The target is a DUF3572 domain-containing protein from Alphaproteobacteria.

Target sequence: MTRSVETPPGGAAHGLAIQGLSFIAEDMDRLGQFLALSGFGPAELRARAGDPAFLGGVLDFLLSDEALVVAFADWAAVDPASVLALRQKLPGGSIE

Starting nanobody, numbered sequentially along the chain: EVQLVESGGGLVQAGGSLRLSCVASGITVSKATIAWYRQPPGNERDWVATIDRVLGVEADSVKGRFTVSRDNAKNTLYLQMNSLEPEDTATYYCWDQQNEIWGQGTLVTVSS

Every structure and binding effect described here is a computed prediction, not a measurement.

Were the binder to take on Gly56 to Ala in CDR2, the predicted result would be an improvement in binding. The glycine's backbone hydrogen bonds to target Arg46, which the alanine only grazes, so the gain may arise elsewhere. Binder Arg53 forms a salt bridge with target Glu26, and binder Gln97 trades a hydrogen bond to target Gln19 for one to the backbone of target Ala12. This mutant becomes the running best.

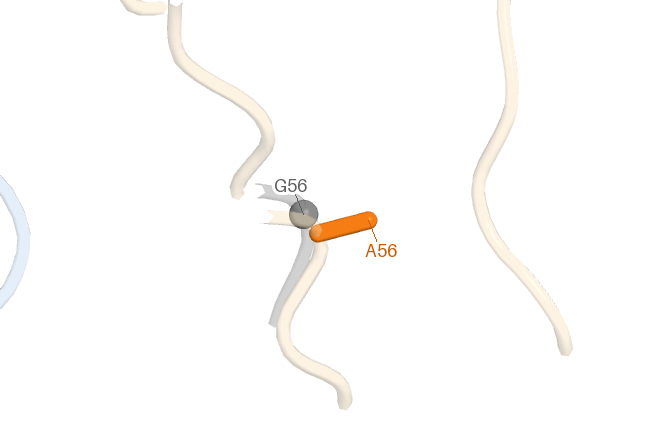
Gly56 to Ala, with the old side chain in gray and the new in orange; target residues, blue in these close-ups, are too distant to appear here. Throughout, dashed lines are the polar contacts of just the one model drawn; the text follows the consensus of the predictions, so the two can differ.

The Ala59 to Val mutant's predicted affinity probably stays level with the running best. Both side chains merely brush target Gly50, so the extra methyl groups seem to find nothing to pack against. Ala59 stays.

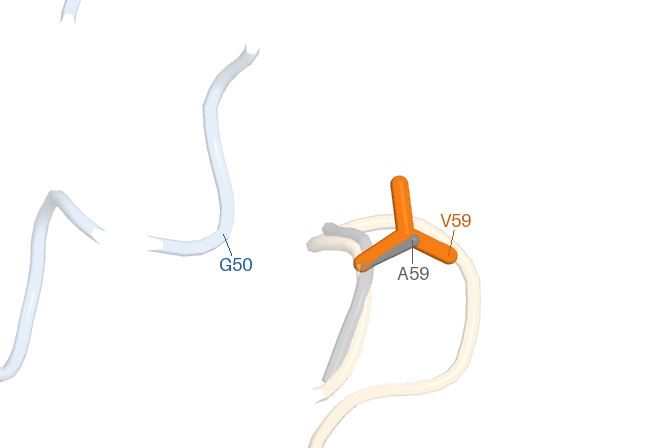
Ala59 to Val beside target Gly50.

Carrying Thr50 to Pro and Leu55 to Met, the binder is predicted to be severely impaired, and no reliable complex emerges. In the running best, Thr50 rests on target Ile18, and Leu55 on target Ile18 and Leu21. Proline removes a backbone hydrogen bond donor and could distort the base of CDR2, while methionine is more flexible than leucine. Either could disturb this hydrophobic patch, and neither is kept.

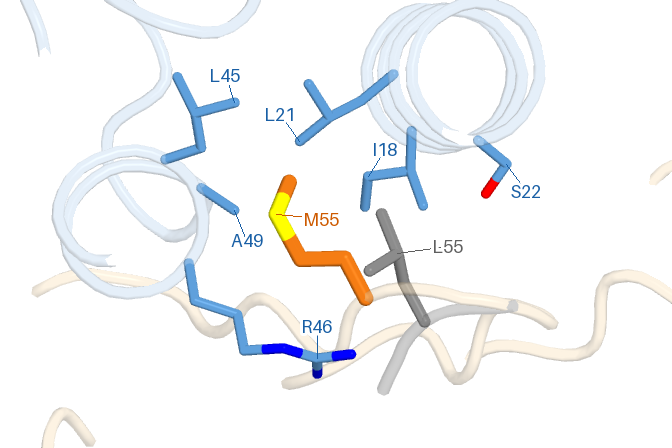
Leu55 to Met, overlaid on the earlier pose, among target Ile18, Leu21, Ser22 and Arg46.

The computed affinity of the Gln97 to Ser mutant decreases sharply. Glutamine reaches from CDR3 to bond with the backbone of target Ala12 and lie against target Gly15. Serine, apparently too short, only skims Gly15. The binder shifts, losing the hydrogen bonds from its Thr33 to target Gln19 and from its Tyr37 to the backbone of target Gly11. New packing by binder Arg53 and Trp95 does not make up for this, and Gln97 is retained.

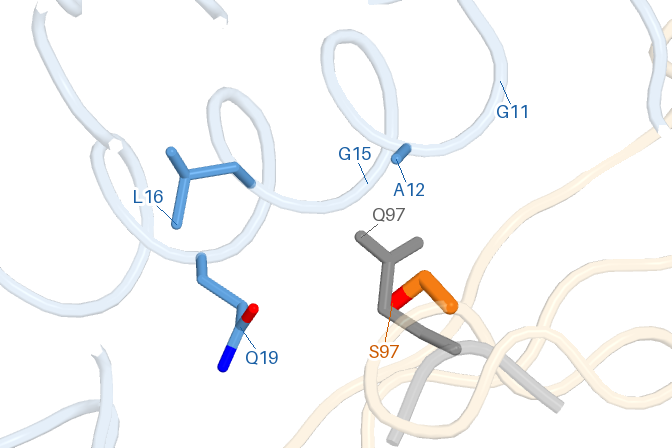
Gln97 to Ser near target Ala12, Gly15, Leu16 and Gln19.

With Arg53 to Lys, the expected result is essentially no change in binding. Lysine keeps the positive charge but gives up the salt bridge to target Glu26, making only glancing contact with that residue and target Trp75. Binder Leu55 gains some packing on target Ser22. The salt bridge therefore looks dispensable, as ion pairs exposed to water often are. The running best keeps Arg53.

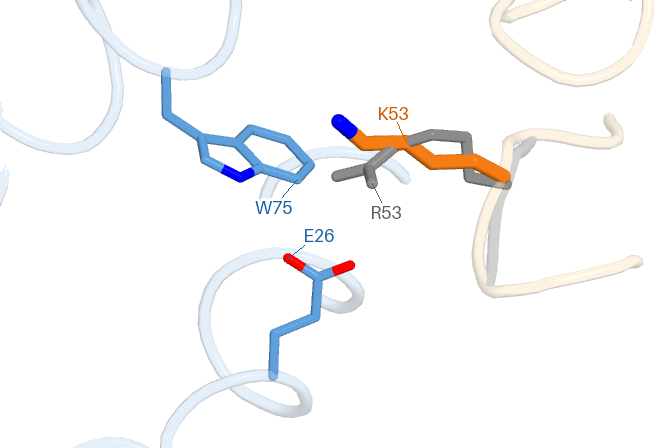
Arg53 to Lys beside target Glu26 and Trp75.

The Asp52 to Glu mutant's modelled affinity sinks below the running best. Both acids hydrogen bond to target Ser22, and the longer glutamate also leans on target Gln19. Binder Tyr37 and Gln97 gain hydrogen bonds, but Tyr37 leaves target Pro8 and binder Val54 comes away from target Ser22 and Glu26. The added methylene may prevent CDR2 from seating closely, so Asp52 remains.

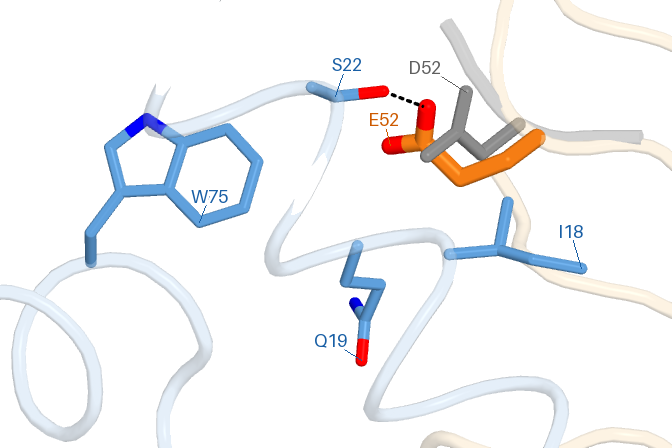
Asp52 to Glu among target Ile18, Gln19, Ser22 and Trp75.

Bearing Asp52 to Thr, Arg53 to Tyr and Val57 to Thr, the binder is expected to be greatly weakened, and it finds no dependable placement on the target. The mutations remove the carboxylate that bonds to target Ser22 and the charge that pairs with target Glu26. They also put a hydroxyl where valine packs on target Ile18 and Ala49, a nonpolar site unlikely to repay its loss of water. Their effects cannot be separated, and all three are dropped.

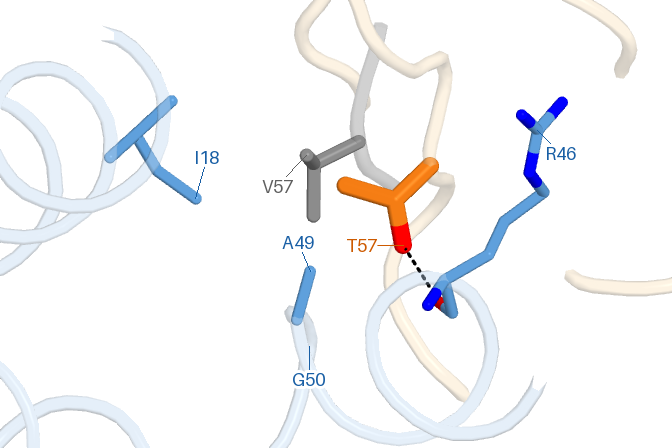
Val57 to Thr among target Ile18, Arg46, Ala49 and Gly50.

For the mutant with Leu55 to Phe and Ala59 to His, predicted affinity for the target increases. Leucine covers target Ile18 and Leu21, whereas the phenyl ring gives up Ile18 and spreads over target Leu21, Ser22, Ala25 and Arg46. Histidine still brushes target Gly50 and now just reaches target Pro52. Broader coverage of the surface plausibly helps, though the credit cannot be assigned to either mutation alone. Both enter the running best.

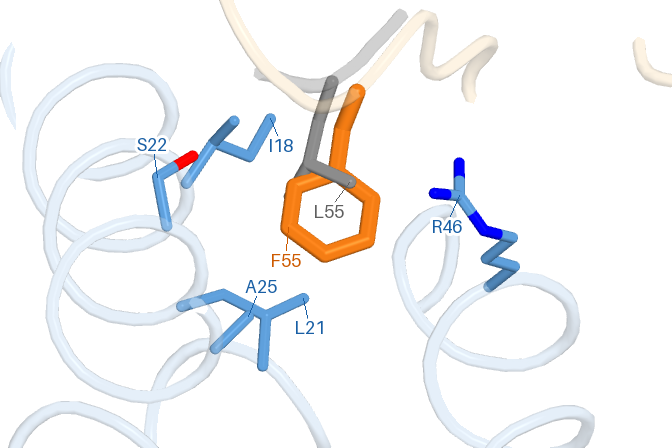
Leu55 to Phe among target Ile18, Leu21, Ser22, Ala25 and Arg46.

Were the binder to take on Phe55 to Arg and Glu58 to Leu, the model foresees a large loss of binding, with no credible complex. Arginine would bring a positive charge onto target Leu21 and Ala25 and close to the like charge of target Arg46. Glu58 has only slight contact with target Gly50, which makes position 55 the likelier cause, though it is not tested alone. Neither mutation is adopted.

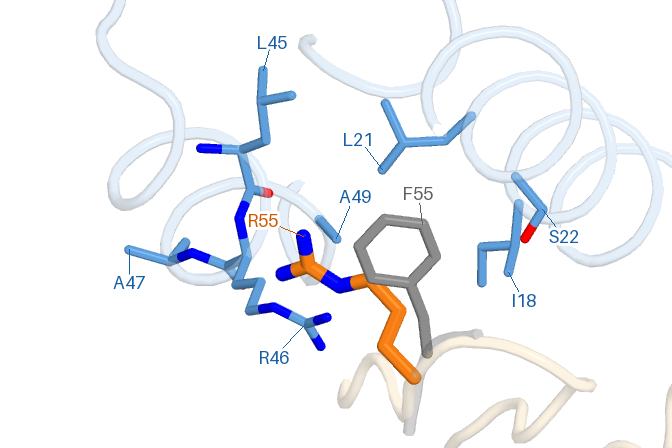
Phe55 to Arg, overlaid on the earlier pose, near target Ile18, Leu21, Ser22 and Arg46.

The mutant with Thr50 to Val, Phe55 to Tyr and Gln97 to Pro probably falls far below the running best in computed affinity, and its position on the target is unresolved. Valine keeps the shape of the threonine on target Ile18, and tyrosine keeps the ring on target Leu21. Proline, however, cannot reproduce glutamine's bond to target Ala12 and constrains the CDR3 backbone. The serine result makes it the chief suspect, and the whole set is discarded.

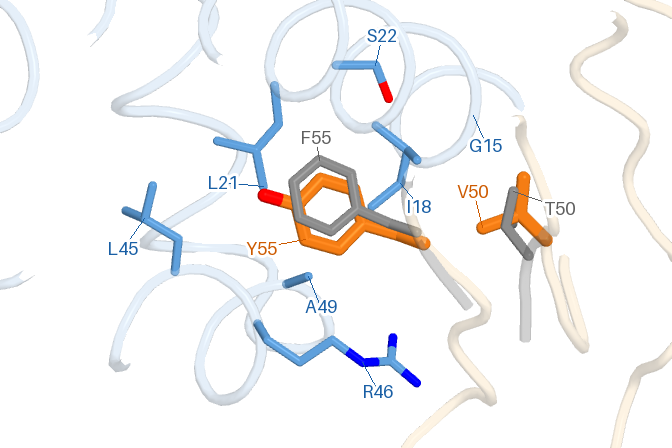
Phe55 to Tyr and Thr50 to Val near target Gly15, Ile18, Leu21 and Arg46.

Carrying Ile34 to Leu, Arg53 to Tyr and Val54 to Leu, the binder is improved in predicted binding. Tyr53 replaces the salt bridge with a hydrogen bond to target Glu26, and its ring packs on target Ser22, Glu26 and Trp75. Like valine, Leu54 rests on target Ser22 and bonds through its backbone to target Arg46. Position 34 makes no lasting contact with either side chain. Tyrosine's combination of packing and polar bonding is the most visible gain, although it is not isolated, and it suggests that the earlier mutant containing Tyr53 suffered from its threonines. All three mutations join the running best.

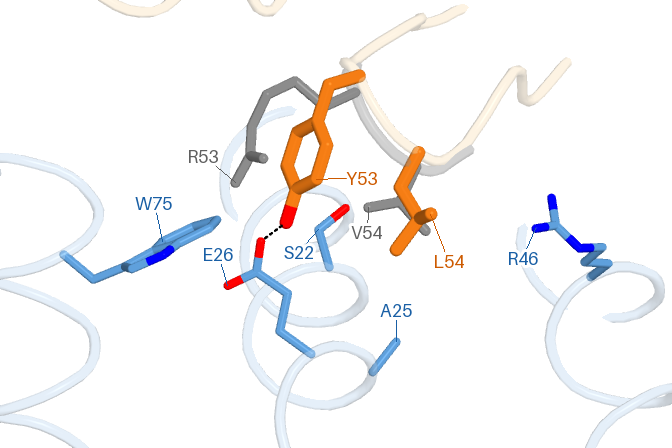
Val54 to Leu and Arg53 to Tyr among target Ser22, Ala25, Glu26, Arg46 and Trp75.

The predicted affinity of the Phe55 to Leu mutant is maintained. Leucine keeps target Leu21 and Ser22 and regains target Ile18, but releases target Ala25 and Arg46, and binder Leu54 loses its backbone bond to that arginine. The patch seems to accept either hydrophobic shape, so the earlier gain need not have come from the phenyl ring. Phe55 stays in place.

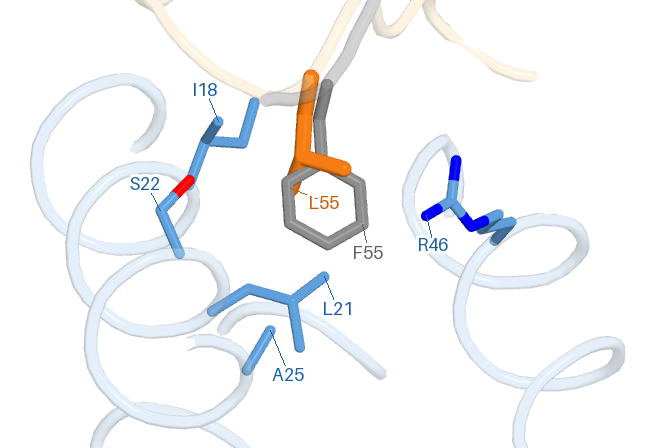
Phe55 to Leu among target Ile18, Leu21, Ser22, Ala25 and Arg46.

If the binder takes on Asp52 to Leu and Glu100 to Thr, the computed result is a severe loss of binding, without a trustworthy pose. Leucine resembles aspartate in shape, but its side chain cannot hydrogen bond to target Ser22. Since Glu100 in CDR3 has no persistent contact with the target, position 52 is the more plausible source of the loss. Both mutations are left behind.

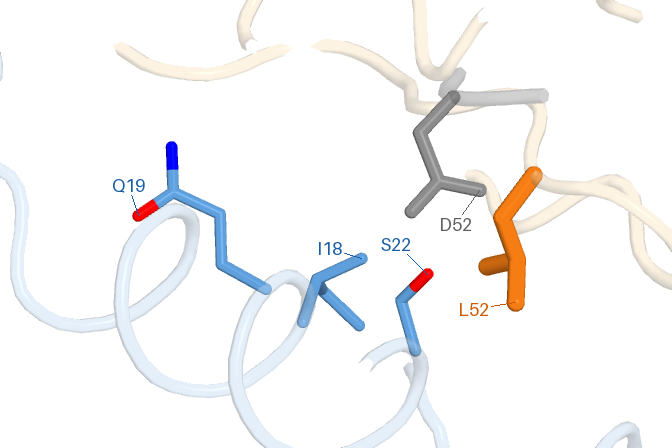
Asp52 to Leu near target Ile18, Gln19 and Ser22.

The Glu100 to Phe mutant's expected affinity remains about level with the running best. The ring finds target Pro8, a natural partner for an aromatic side chain, where glutamate had no stable contact. Meanwhile binder Thr33 loses its bond to target Gln19 and binder Trp47 its packing on target Ile18. The changes may offset each other, and Glu100 is kept.

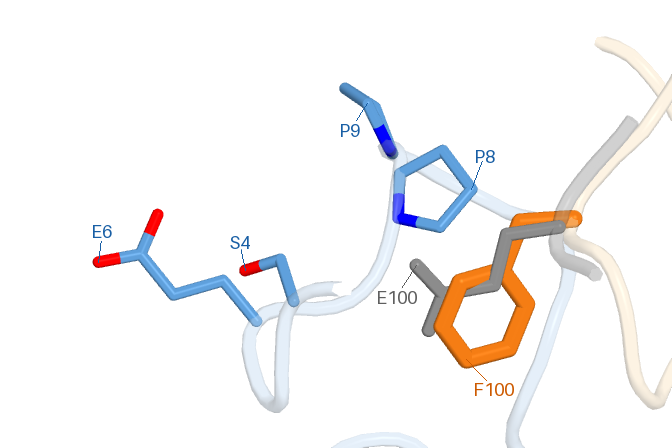
Glu100 to Phe near target Ser4, Glu6, Pro8 and Pro9.

With Phe55 to Tyr, the binder is practically unchanged in modelled binding. The ring still lies on target Leu21, Ser22 and Arg46, though no longer on target Ala25, and the hydroxyl adds no hydrogen bond. This tolerance points to Val50 or Pro97 as the trouble in the earlier mutant containing Tyr55. The running best retains Phe55.

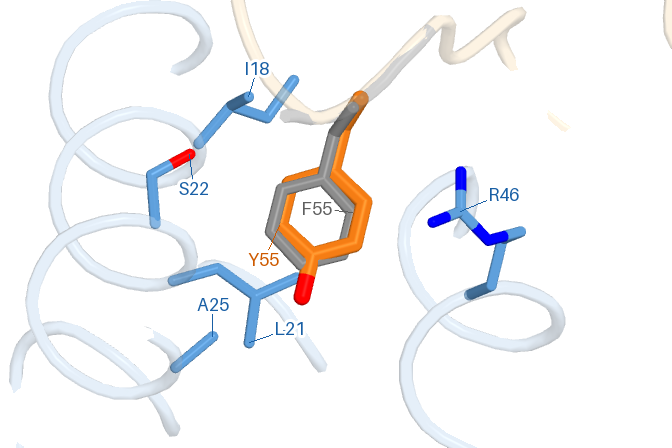
Phe55 to Tyr among target Ile18, Leu21, Ser22, Ala25 and Arg46.

In the mutant with His59 to Phe and Gln97 to Glu, predicted affinity decreases. Histidine packs on target Pro52 in the running best, and phenylalanine does the same. Glutamate keeps contact with target Gly15, but bonds to the backbone of target Leu16 instead of Ala12, and binder Thr33 again loses its bond to target Gln19. Exchanging a neutral amide for a charge that cannot donate a hydrogen bond may be the cost, though position 59 could contribute. Neither mutation goes forward.

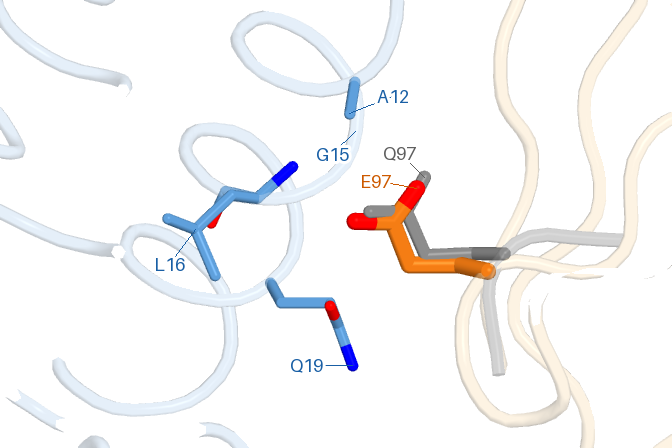
Gln97 to Glu near target Ala12, Gly15, Leu16 and Gln19.

Were the binder to acquire Val57 to Thr and Trp95 to Arg, a large loss of binding would be expected, and no convincing complex forms. Threonine again places a polar group at the contact with target Ile18 and Ala49. Trp95 only grazes target Ala12, but replacing its large ring with a flexible cation might unsettle the base of CDR3. Both mutants containing Thr57 fare badly, yet neither isolates it. The running best is unaltered.

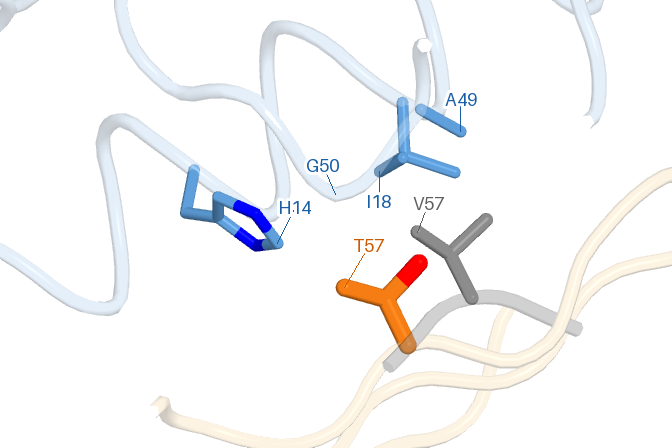
Val57 to Thr among target His14, Ile18, Ala49 and Gly50.

The mutant with Thr50 to Ser, Phe55 to Met and Trp95 to Met probably drops below the running best in computed affinity. Lacking threonine's methyl group, Ser50 only skims target Ile18 and Gly15. Met55 keeps just target Leu21 from the ring's broad footprint, and binder Leu54 loses its bond to target Arg46. Met95 sits more closely on target Ala12 than tryptophan does, but this apparently cannot offset the thinner packing in CDR2. None is carried forward.

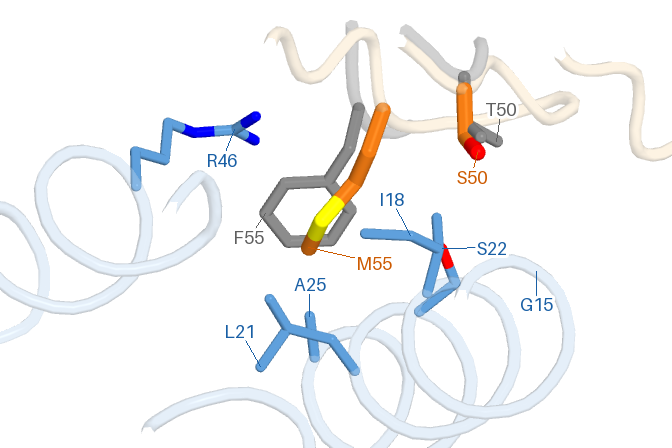
Phe55 to Met and Thr50 to Ser near target Gly15, Ile18, Leu21 and Arg46.

Carrying Leu54 to Ile and Glu100 to Gln, the binder is about unchanged in predicted binding. Isoleucine preserves both the packing on target Ser22 and the bond to target Arg46, which comes from the backbone and so needs no particular side chain. Gln100 adds only a light touch on target Thr7. Leu54 and Glu100 remain.

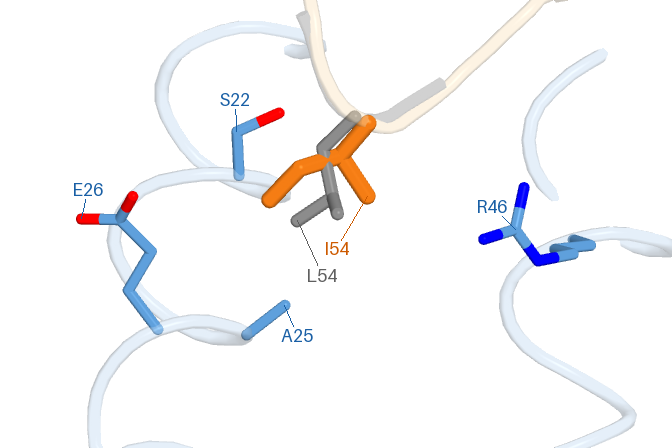
Leu54 to Ile among target Ser22, Ala25, Glu26 and Arg46.

The best design overall combines Ile34 to Leu, Arg53 to Tyr, Val54 to Leu, Leu55 to Phe, Gly56 to Ala and Ala59 to His. It is predicted to bind far better than the starting nanobody, with a confidently modelled interface.

Final sequence: EVQLVESGGGLVQAGGSLRLSCVASGITVSKATLAWYRQPPGNERDWVATIDYLFAVEHDSVKGRFTVSRDNAKNTLYLQMNSLEPEDTATYYCWDQQNEIWGQGTLVTVSS

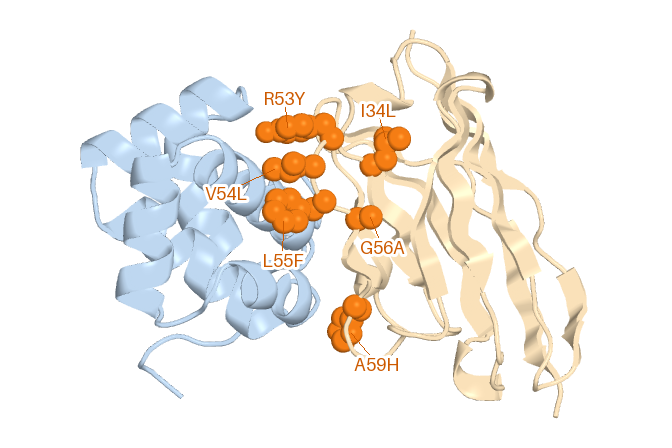
The final complex, with the target in pale blue, the binder in pale orange and the side chains that differ from the start as orange spheres.

The predictions favor a binder that covers the helical face around target Ile18 and Leu21 with nonpolar groups and places polar partners of the right length beside them. Binder Trp47, Thr50 and Val57 cover target Ile18, while position 55 covers target Leu21 about equally well with Phe, Leu or Tyr. Binder Asp52 supplies a short hydrogen bond partner for target Ser22, and Gln97 a long, neutral one for the backbone of target Ala12. The best design also has Tyr53 against target Glu26 and Trp75, an aliphatic residue at 54, Ala at 56 and His59 on target Pro52. Binder Thr33, Tyr37, Asp60 and Lys63, never varied, add hydrogen bonds to target Gln19, Gly11, Gly50 and Ala47, respectively. Position 100 appears permissive.

The clearest things to avoid, according to the predictions, are lengthening binder Asp52 and shortening binder Gln97. Evidence from combined mutations also argues, less firmly, against removing the acid at 52, proline at 50 or 97, serine at 50, arginine or methionine at 55, a polar group at 57, and a charge at 95 or 97.